User: The target is a putative phage-related protein from Erwinia billingiae.

Target sequence: MVFNDLERYRTKKIVEQFVELHRPPVSIRSLVDITYAIAGQTVELIEIRPSLGNKYSFAKIVYVRTKDVWMVYRTDSRANWRPYDVARTLEAALRMIGTDARECFFG

Starting antibody Fv: VH: QVQLQQSGAELMKPGASVKISCKATGYIFLIHKIEWVKQRPGHGLEWIGEINLYRQKANYNEKFKGKATFTADTSSNTAYMQLSSLTSEDSAVYYCARLRDQRPGGLDYWGQGTSVTVSS VL: DIKMTQSPSSMYASLGERVTITCKASQDIDDGVSWFQQKPGKSPKTLIYRASKLNDGVPSRFSGSGSGQDYSLTISSLEYEDMGIYYCLQNDSRPYTFGSGTKLEIK

The two are predicted to dock like this:
């Protein structure tokens, strides 16, 4: 299943707002930055280090249409996805990641 | 030339608090985490925790939660560790070190160490 | 917590000898190991990161190898300046943990 055009547009706007809030200062963005990818019904949040050519996916959010929930995953140091929590909205999932109460996403 | 310059030796009484500084030069402070390590003679090395500098978020070894607190002043490129409620078990050399890029990249540069002695 | 079992705890070796020091992790750490040297009264100096990558300014007689749980540091031809204590560190998983050290002395 994939997002329809309205769902994709809405998802993109919400995720872009989150990314902008959490980006490093403009002055260091050529060295470290935050971006995202949307594929199917999945959002990945990605830290990039452009001068090193490195990408690190630190969070994944999957919409589960049959249950109308958003599944949140963290990554371990081997790039394996591990379940983190469930949220009722995309905004709640992103807020959970941004708060990072268990120190799993921004480290 | 990356340098981490730590504050000088401290002689402390039990129950006091101490704040150790770690001034970074030769690189862009915000793009690397600072790690803190304890070394006691005969007890090896222990990782205390780390701070993500542009997010100012700390991650602590469970052993040191409540004992250590990390802060930073980004205008002076200085990281700090405060140790509270000192006991003789806190007598050690404390190091700051820079995380290379992201884990598991290791600690690529180390400060010179700060000796803390707590009178018993 | 991941236990790093380092051996030997101390050793004597002759100038020019090939020296090998080992660390065994209690679980797979996916090359998340580094090796550092500490001389008396001095701060640590990192030699190897990511199991096998030589840190800048480190002589090529130092090399690292291993995978999974088993890692080693090798000095191909021992020099007098190589005396000191050697440690492994895993930073694949928090809390980061160190081996107990290997004291290397010239006989």
């Amino acid at each position: 299943m994939v997002f329809n055009d309205l769902e994709r547009y809405r998802t993109k706007k919400i995720v872009e707002q989150f990314v902008e809030l959490h980006r490093p200062p403009v002055s260091i963005r050529s060295l470290v930055d935050i971006t995202y990818a949307i594929a199917g019904q999945t959002v990945e949040l990605i830290e990039i280090r452009p001068s090193l050519g490195n990408k690190y996916s630190f969070a994944k959010i999957v919409y589960v249409r049959t249950k109308d929930v958003w599944m949140v995953y963290r990554t371990d140091s081997r790039a394996n996805w591990r379940p983190y929590d469930v949220a009722r909205t995309l905004e709640a999932a992103l807020r959970m990641i941004g708060t990072d109460a268990r120190e799993c996403f921004f480290g | 030339q990356v340098q981490l310059q730590q504050s000088g030796a401290e002689l402390m009484k039990p129950g006091a608090s101490v704040k150790i500084s770690c001034k970074a030069t030769g690189y862009i402070f915000l793009i690397h985490k600072i790690e803190w390590v304890k070394q006691r003679p005969g007890h090896g090395l222990e990782w205390i925790g780390e701070i993500n500098l542009y997010r100012q978020k700390a991650n602590y070894n469970e052993k040191f939660k409540g004992k250590a607190t990390f802060t930073a002043d980004t205008s002076s490129n200085t990281a700090y560790m405060q140790l509270s409620s000192l006991t003789s078990e806190d007598s050690a050399v404390y190091y700051c070190a820079r995380l290379r890029d992201q884990r598991p990249g290791g600690l690529d540069y180390w400060g010179q160490g700060t000796s803390v002695t707590v009178s018993s | 917590d991941i236990k790093m079992t380092q051996s030997p705890s101390s050793m004597y070796a002759s100038l020019g000898e090939r020296v090998t020091i080992t660390c065994k992790a209690s679980q797979d750490i996916d090359d998340g190991v580094s090796w550092f040297q500490q001389k008396p009264g001095k701060s640590p100096k990192t030699l190897i990161y990511r199991a096998s990558k030589l840190n800048d300014g480190v002589p090529s007689r130092f090399s690292g190898s291993g995978s999974g749980q088993d890692y080693s540091l090798t000095i191909s031809s021992l020099e007098y300046e190589d005396m000191g204590i050697y440690y492994c560190l895993q930073n694949d998983s928090r809390p980061y943990t160190f081996g107990s050290g290997t004291k290397l002395e010239i006989k």

None of these binders has been made or tested, so all structures and binding effects are predictions.

Numbering each chain sequentially, with HC or LC marking antibody residues, what does LC I29A do?

Advisor: Predicted binding is about the same. Isoleucine and alanine both only graze target R78, so this side chain seems to offer the interface little. The starting design remains the template.

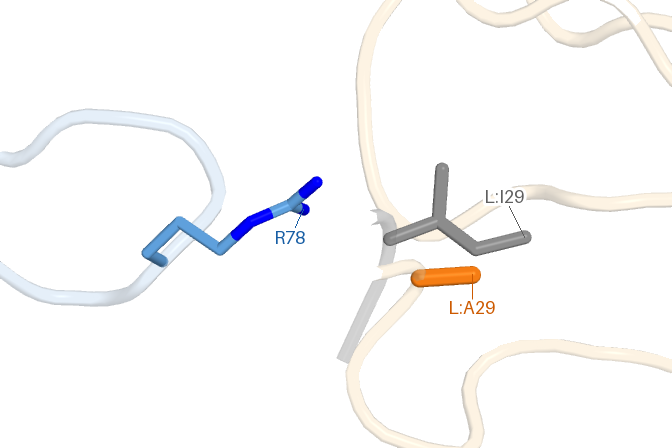
LC I29A near target R78, with the old side chain gray, the new one orange and the target blue. These views use one predicted model apiece and draw its polar contacts as dashes; the text counts only contacts that most of the models share.

User: What about HC I28V with LC D28E?

Advisor: This candidate is predicted to bind about as tightly as the template, which stays. HC V28 settles against target L31, while LC E28 keeps the backbone hydrogen bond to target R78 but loses the salt bridge and packing. The effects may cancel, or both may be small.

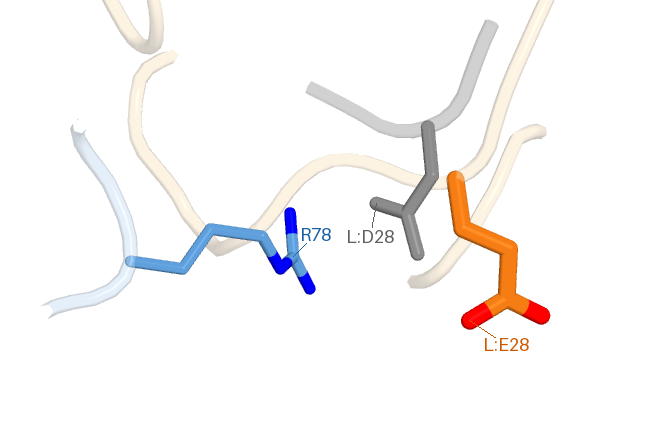
LC D28E beside target R78.

User: And LC R94S?

Advisor: Predicted binding hardly changes, so the template stands. The arginine rests against target G107 and serine makes no lasting contact, suggesting that this packing is dispensable here.

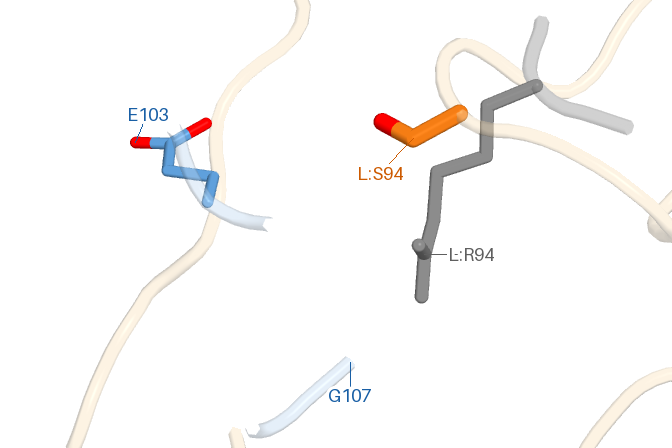
LC R94S with target E103 and G107.

User: How does HC I31M fare?

Advisor: It is predicted to bind about equally well and is not kept. Methionine adds target V32 to the hydrophobic contacts with I28 and L31, but the pose shifts and the backbone hydrogen bond to target R49 disappears.

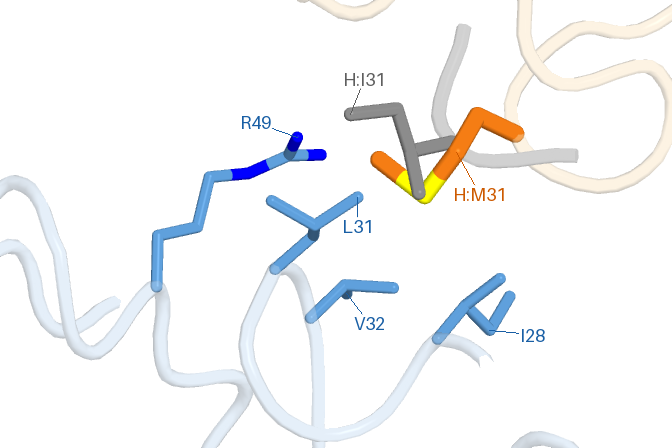
HC I31M among target I28, L31, V32 and R49.

User: What happens with HC D101E?

Advisor: The candidate is predicted to bind more tightly and becomes the template. Aspartate in this CDR-H3 position scarcely reaches target R49 and L52. Glutamate packs against both and forms a salt bridge with R49, probably because one extra methylene brings the charge within range.

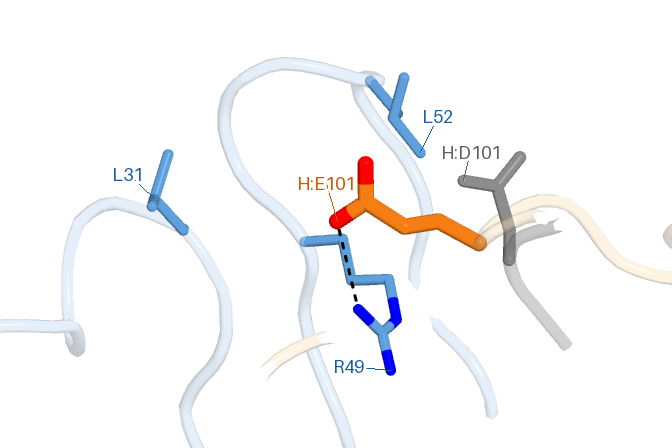
HC D101E with target L31, R49 and L52.

User: What of HC L30F plus LC R94E?

Advisor: This pair is predicted to bind far more weakly and is dropped. HC L30 lies against target P25 and I28, and LC R94 hydrogen-bonds to the target G107 backbone, but the candidate has no reliable pose to compare. Crowding by phenylalanine or repulsion between glutamate and target E103 are only guesses.

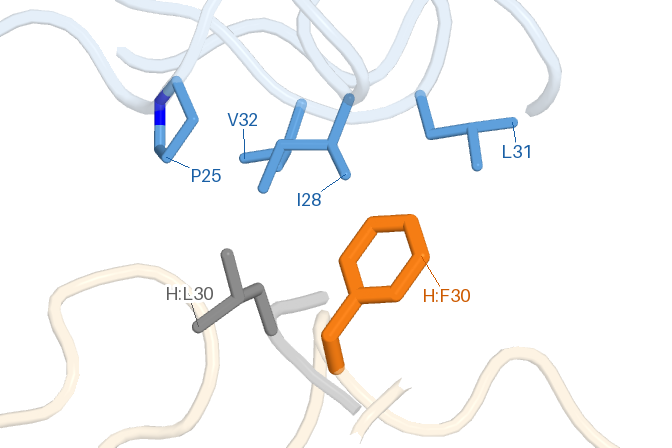
HC L30F with target P25, I28, L31 and V32.

User: And HC R55L with HC R103W?

Advisor: They are predicted to bind more weakly, so the template holds. Leucine keeps the packing on target H22 and F106 but cannot hydrogen-bond to H22. Tryptophan gives up the arginine's contact with target Y56 and only brushes S77. Either loss could be responsible.

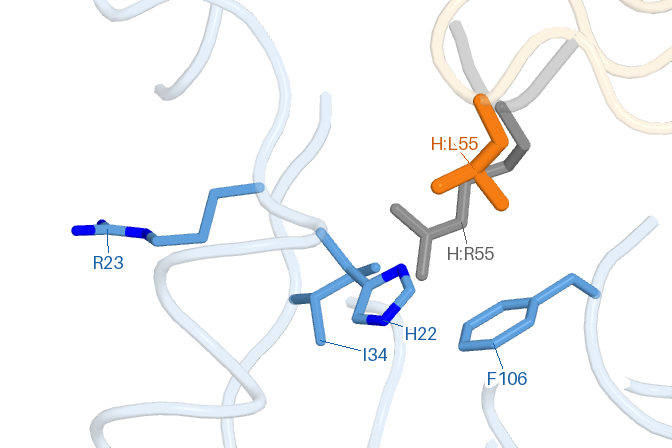
HC R55L with target H22, R23, I34 and F106.

User: How about HC N59K and HC Q102S?

Advisor: This candidate is predicted to bind more weakly and is set aside. Lysine adds a hydrogen bond to the target E103 backbone, while HC 102 stays marginal. HC N52 loses its bond to the target F106 backbone, but the contacts give no clear explanation.

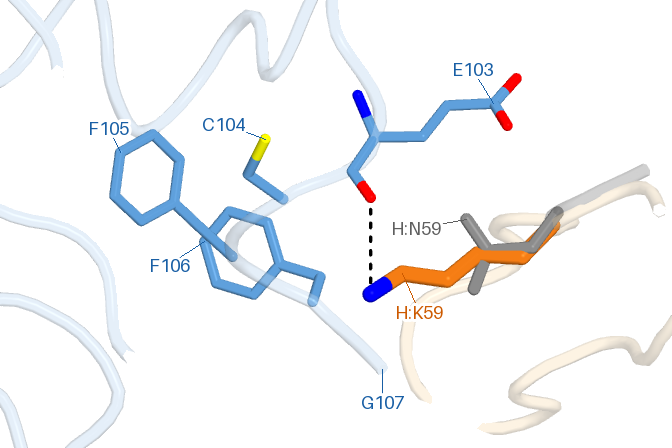
HC N59K beside target E103 through G107.

User: What do HC I28T and HC N52H do?

Advisor: Together they are predicted to bind more tightly, giving a new template. Threonine still packs against target L31, and histidine actually loses the hydrogen bond to the target F106 backbone. The gain may be indirect: HC Y54 picks up target P25 and I28, though it releases E47, and HC R55 bonds to the target G98 backbone. Neither mutation can be credited alone.

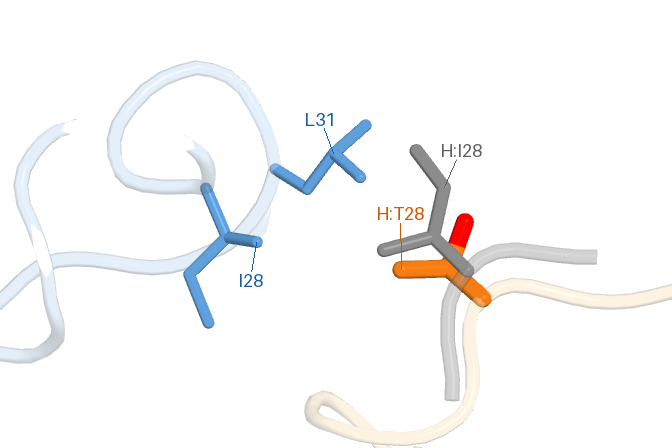
HC I28T near target I28 and L31.

User: And LC G32V?

Advisor: It is predicted to bind more tightly and joins the template. Glycine makes no steady contact and valine merely skims target S77, which explains little. Valine may stiffen CDR-L1 or adjust the fit; elsewhere, HC H52 replaces HC K33 in bonding to the target G107 backbone.

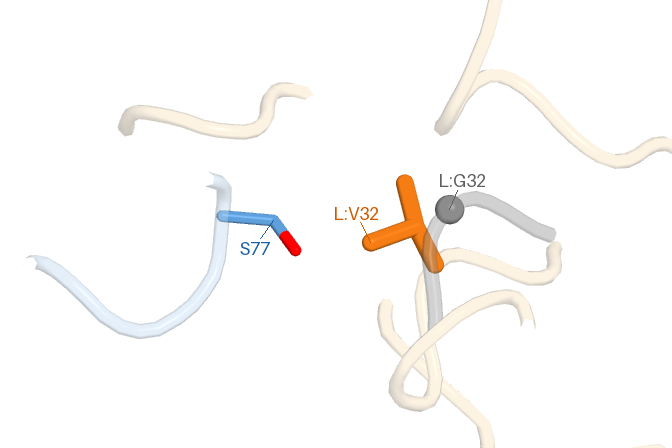
LC G32V near target S77.

User: What does HC R103G do?

Advisor: The candidate is predicted to bind far more weakly and is discarded. In the current template, this arginine forms a salt bridge with target E47, packs against Y56 and G107, and hydrogen-bonds to the F105 backbone. Glycine loses all of this and may loosen CDR-H3, so the arginine looks like an anchor.

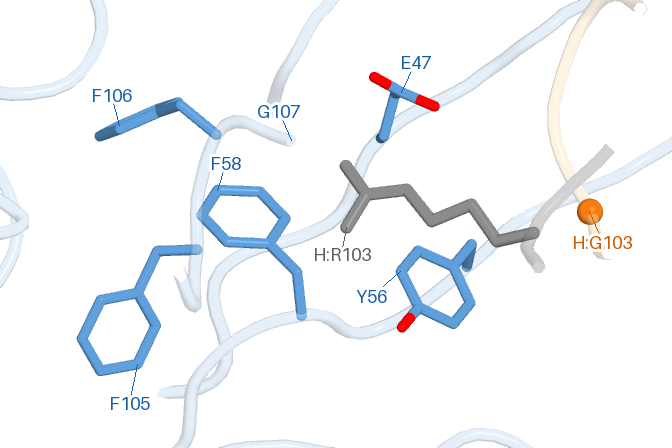
HC R103G with target E47, Y56, F58 and F105 through G107.

User: What about HC H52N with HC R100G?

Advisor: These are predicted to bind more weakly, leaving the template in place. Asparagine loses histidine's packing on target F106 and G107 and its bond to the G107 backbone. HC 100 has no steady contact either way, making HC 52 the likelier cause. New salt bridges, including LC D31 to target R78, apparently do not compensate.

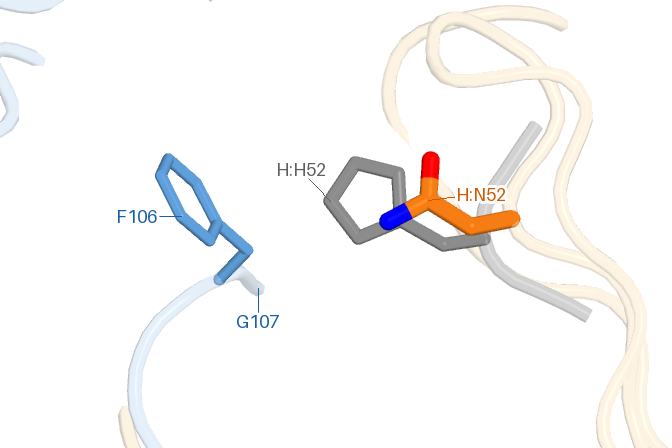
HC H52N beside target F106 and G107.

User: And HC E101D with LC D30N?

Advisor: This combination is predicted to bind more weakly and is not kept. Shortening HC 101 removes the salt bridge to target R49, the hydrogen bond to S51 and the packing on L52, consistent with the earlier gain from glutamate. LC N30 trades its salt bridge to target R78 for a hydrogen bond and loses the one to S77; its share is unclear.

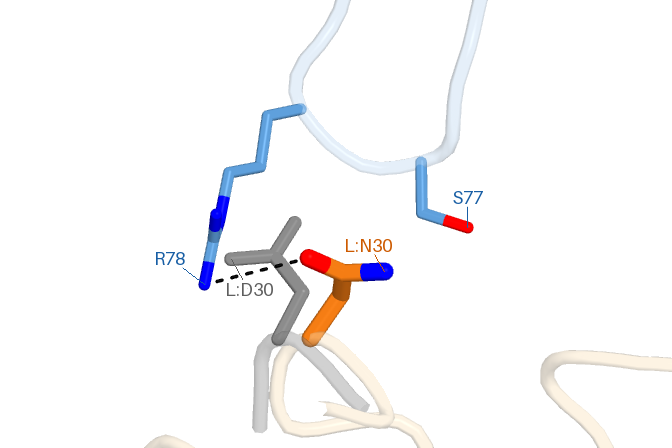
LC D30N with target S77 and R78.

User: How do HC R100G and LC D30L fare?

Advisor: The pair is predicted to bind more tightly and becomes the template. Leucine gives up aspartate's polar bonds but packs across target D76, S77 and R78, while LC D31 forms a salt bridge with R78. That bridge appears in both candidates carrying HC R100G, so the glycine may help indirectly despite making no steady contact. Their contributions cannot be separated.

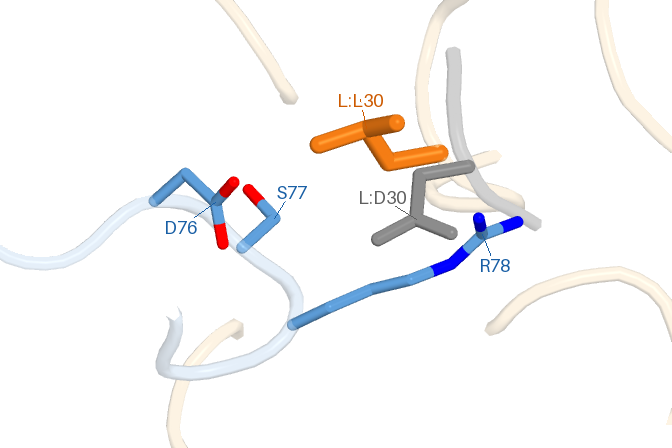
LC D30L against target D76, S77 and R78.

User: What about LC R94K?

Advisor: Predicted binding is essentially unchanged, and arginine stays. Lysine keeps the packing on target E103 but loses the hydrogen bond to its backbone, again suggesting a tolerant position.

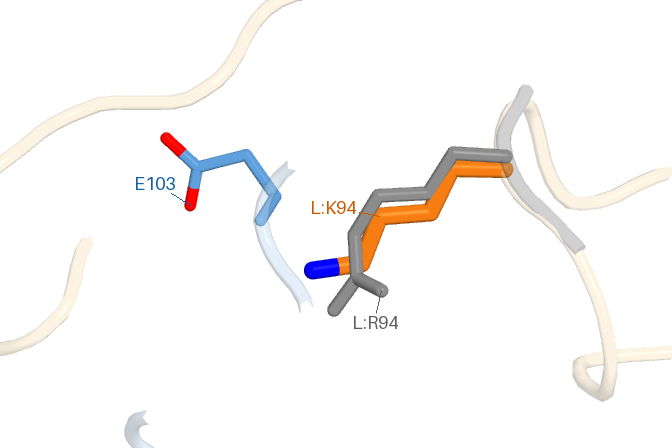
LC R94K beside target E103.

User: And HC Y54L with LC L30R?

Advisor: This candidate is predicted to bind far more weakly and is dropped. Tyrosine covers target P24, P25, I28 and V32, whereas leucine reaches only the prolines. LC R30 gains a salt bridge with target D76 but loses leucine's packing, and HC R103 ends up near the like-charged target R49. Either mutation could drive the decline.

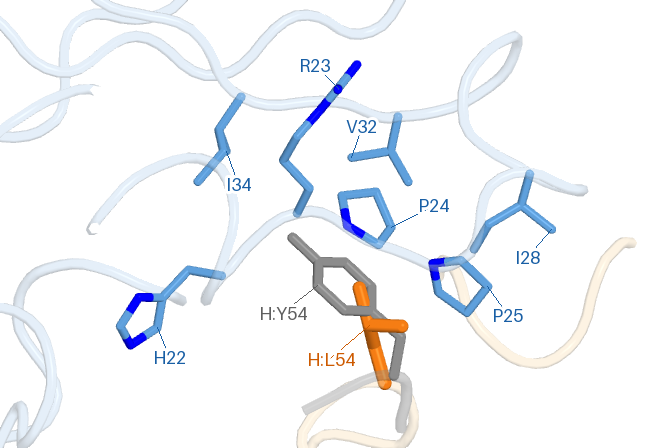
HC Y54L with target H22 through P25, I28, V32 and I34.

User: Which design is best overall?

Advisor: The last template, carrying HC I28T, N52H, R100G and D101E with LC D30L and G32V. It is predicted to bind far more tightly than the start, with a confidently modelled interface.

Final sequences: VH: QVQLQQSGAELMKPGASVKISCKATGYTFLIHKIEWVKQRPGHGLEWIGEIHLYRQKANYNEKFKGKATFTADTSSNTAYMQLSSLTSEDSAVYYCARLGEQRPGGLDYWGQGTSVTVSS VL: DIKMTQSPSSMYASLGERVTITCKASQDILDVVSWFQQKPGKSPKTLIYRASKLNDGVPSRFSGSGSGQDYSLTISSLEYEDMGIYYCLQNDSRPYTFGSGTKLEIK

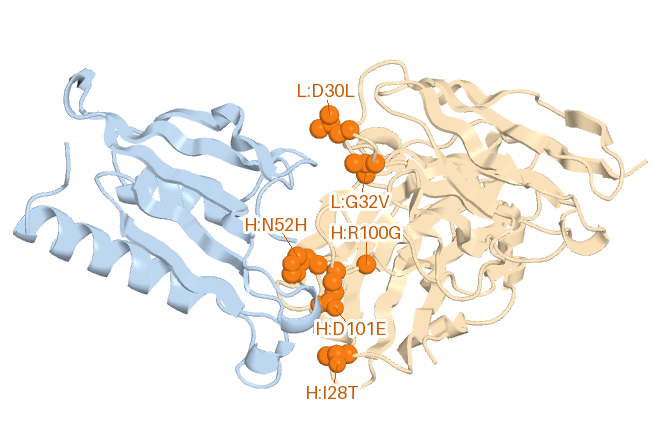
The final complex, with the target pale blue, the binder pale orange and the changed side chains as orange spheres.

User: What does this target want from a binder?

Advisor: The predictions most clearly favor two long, charged side chains in CDR-H3: glutamate at HC 101 to reach target R49, and arginine at HC 103 to engage target E47, Y56 and the F105 backbone. Valine is favored over glycine at LC 32.

With less certainty, since the evidence comes from paired mutations, they favor tyrosine at HC 54 over the hydrophobic target patch of P24, P25, I28 and V32, with aliphatic HC L30 and I31 alongside. They also favor HC H52 against target F106 and G107, HC R55 bonding to target H22, and LC L30 on target D76 to R78, with acidic LC D31 pairing with R78.

Avoid shortening HC 101 or stripping the side chain from HC 103, and be wary of the pairs HC L30F with LC R94E and HC Y54L with LC L30R. LC 29 tolerates alanine, and LC 94 serine or lysine, with no predicted gain.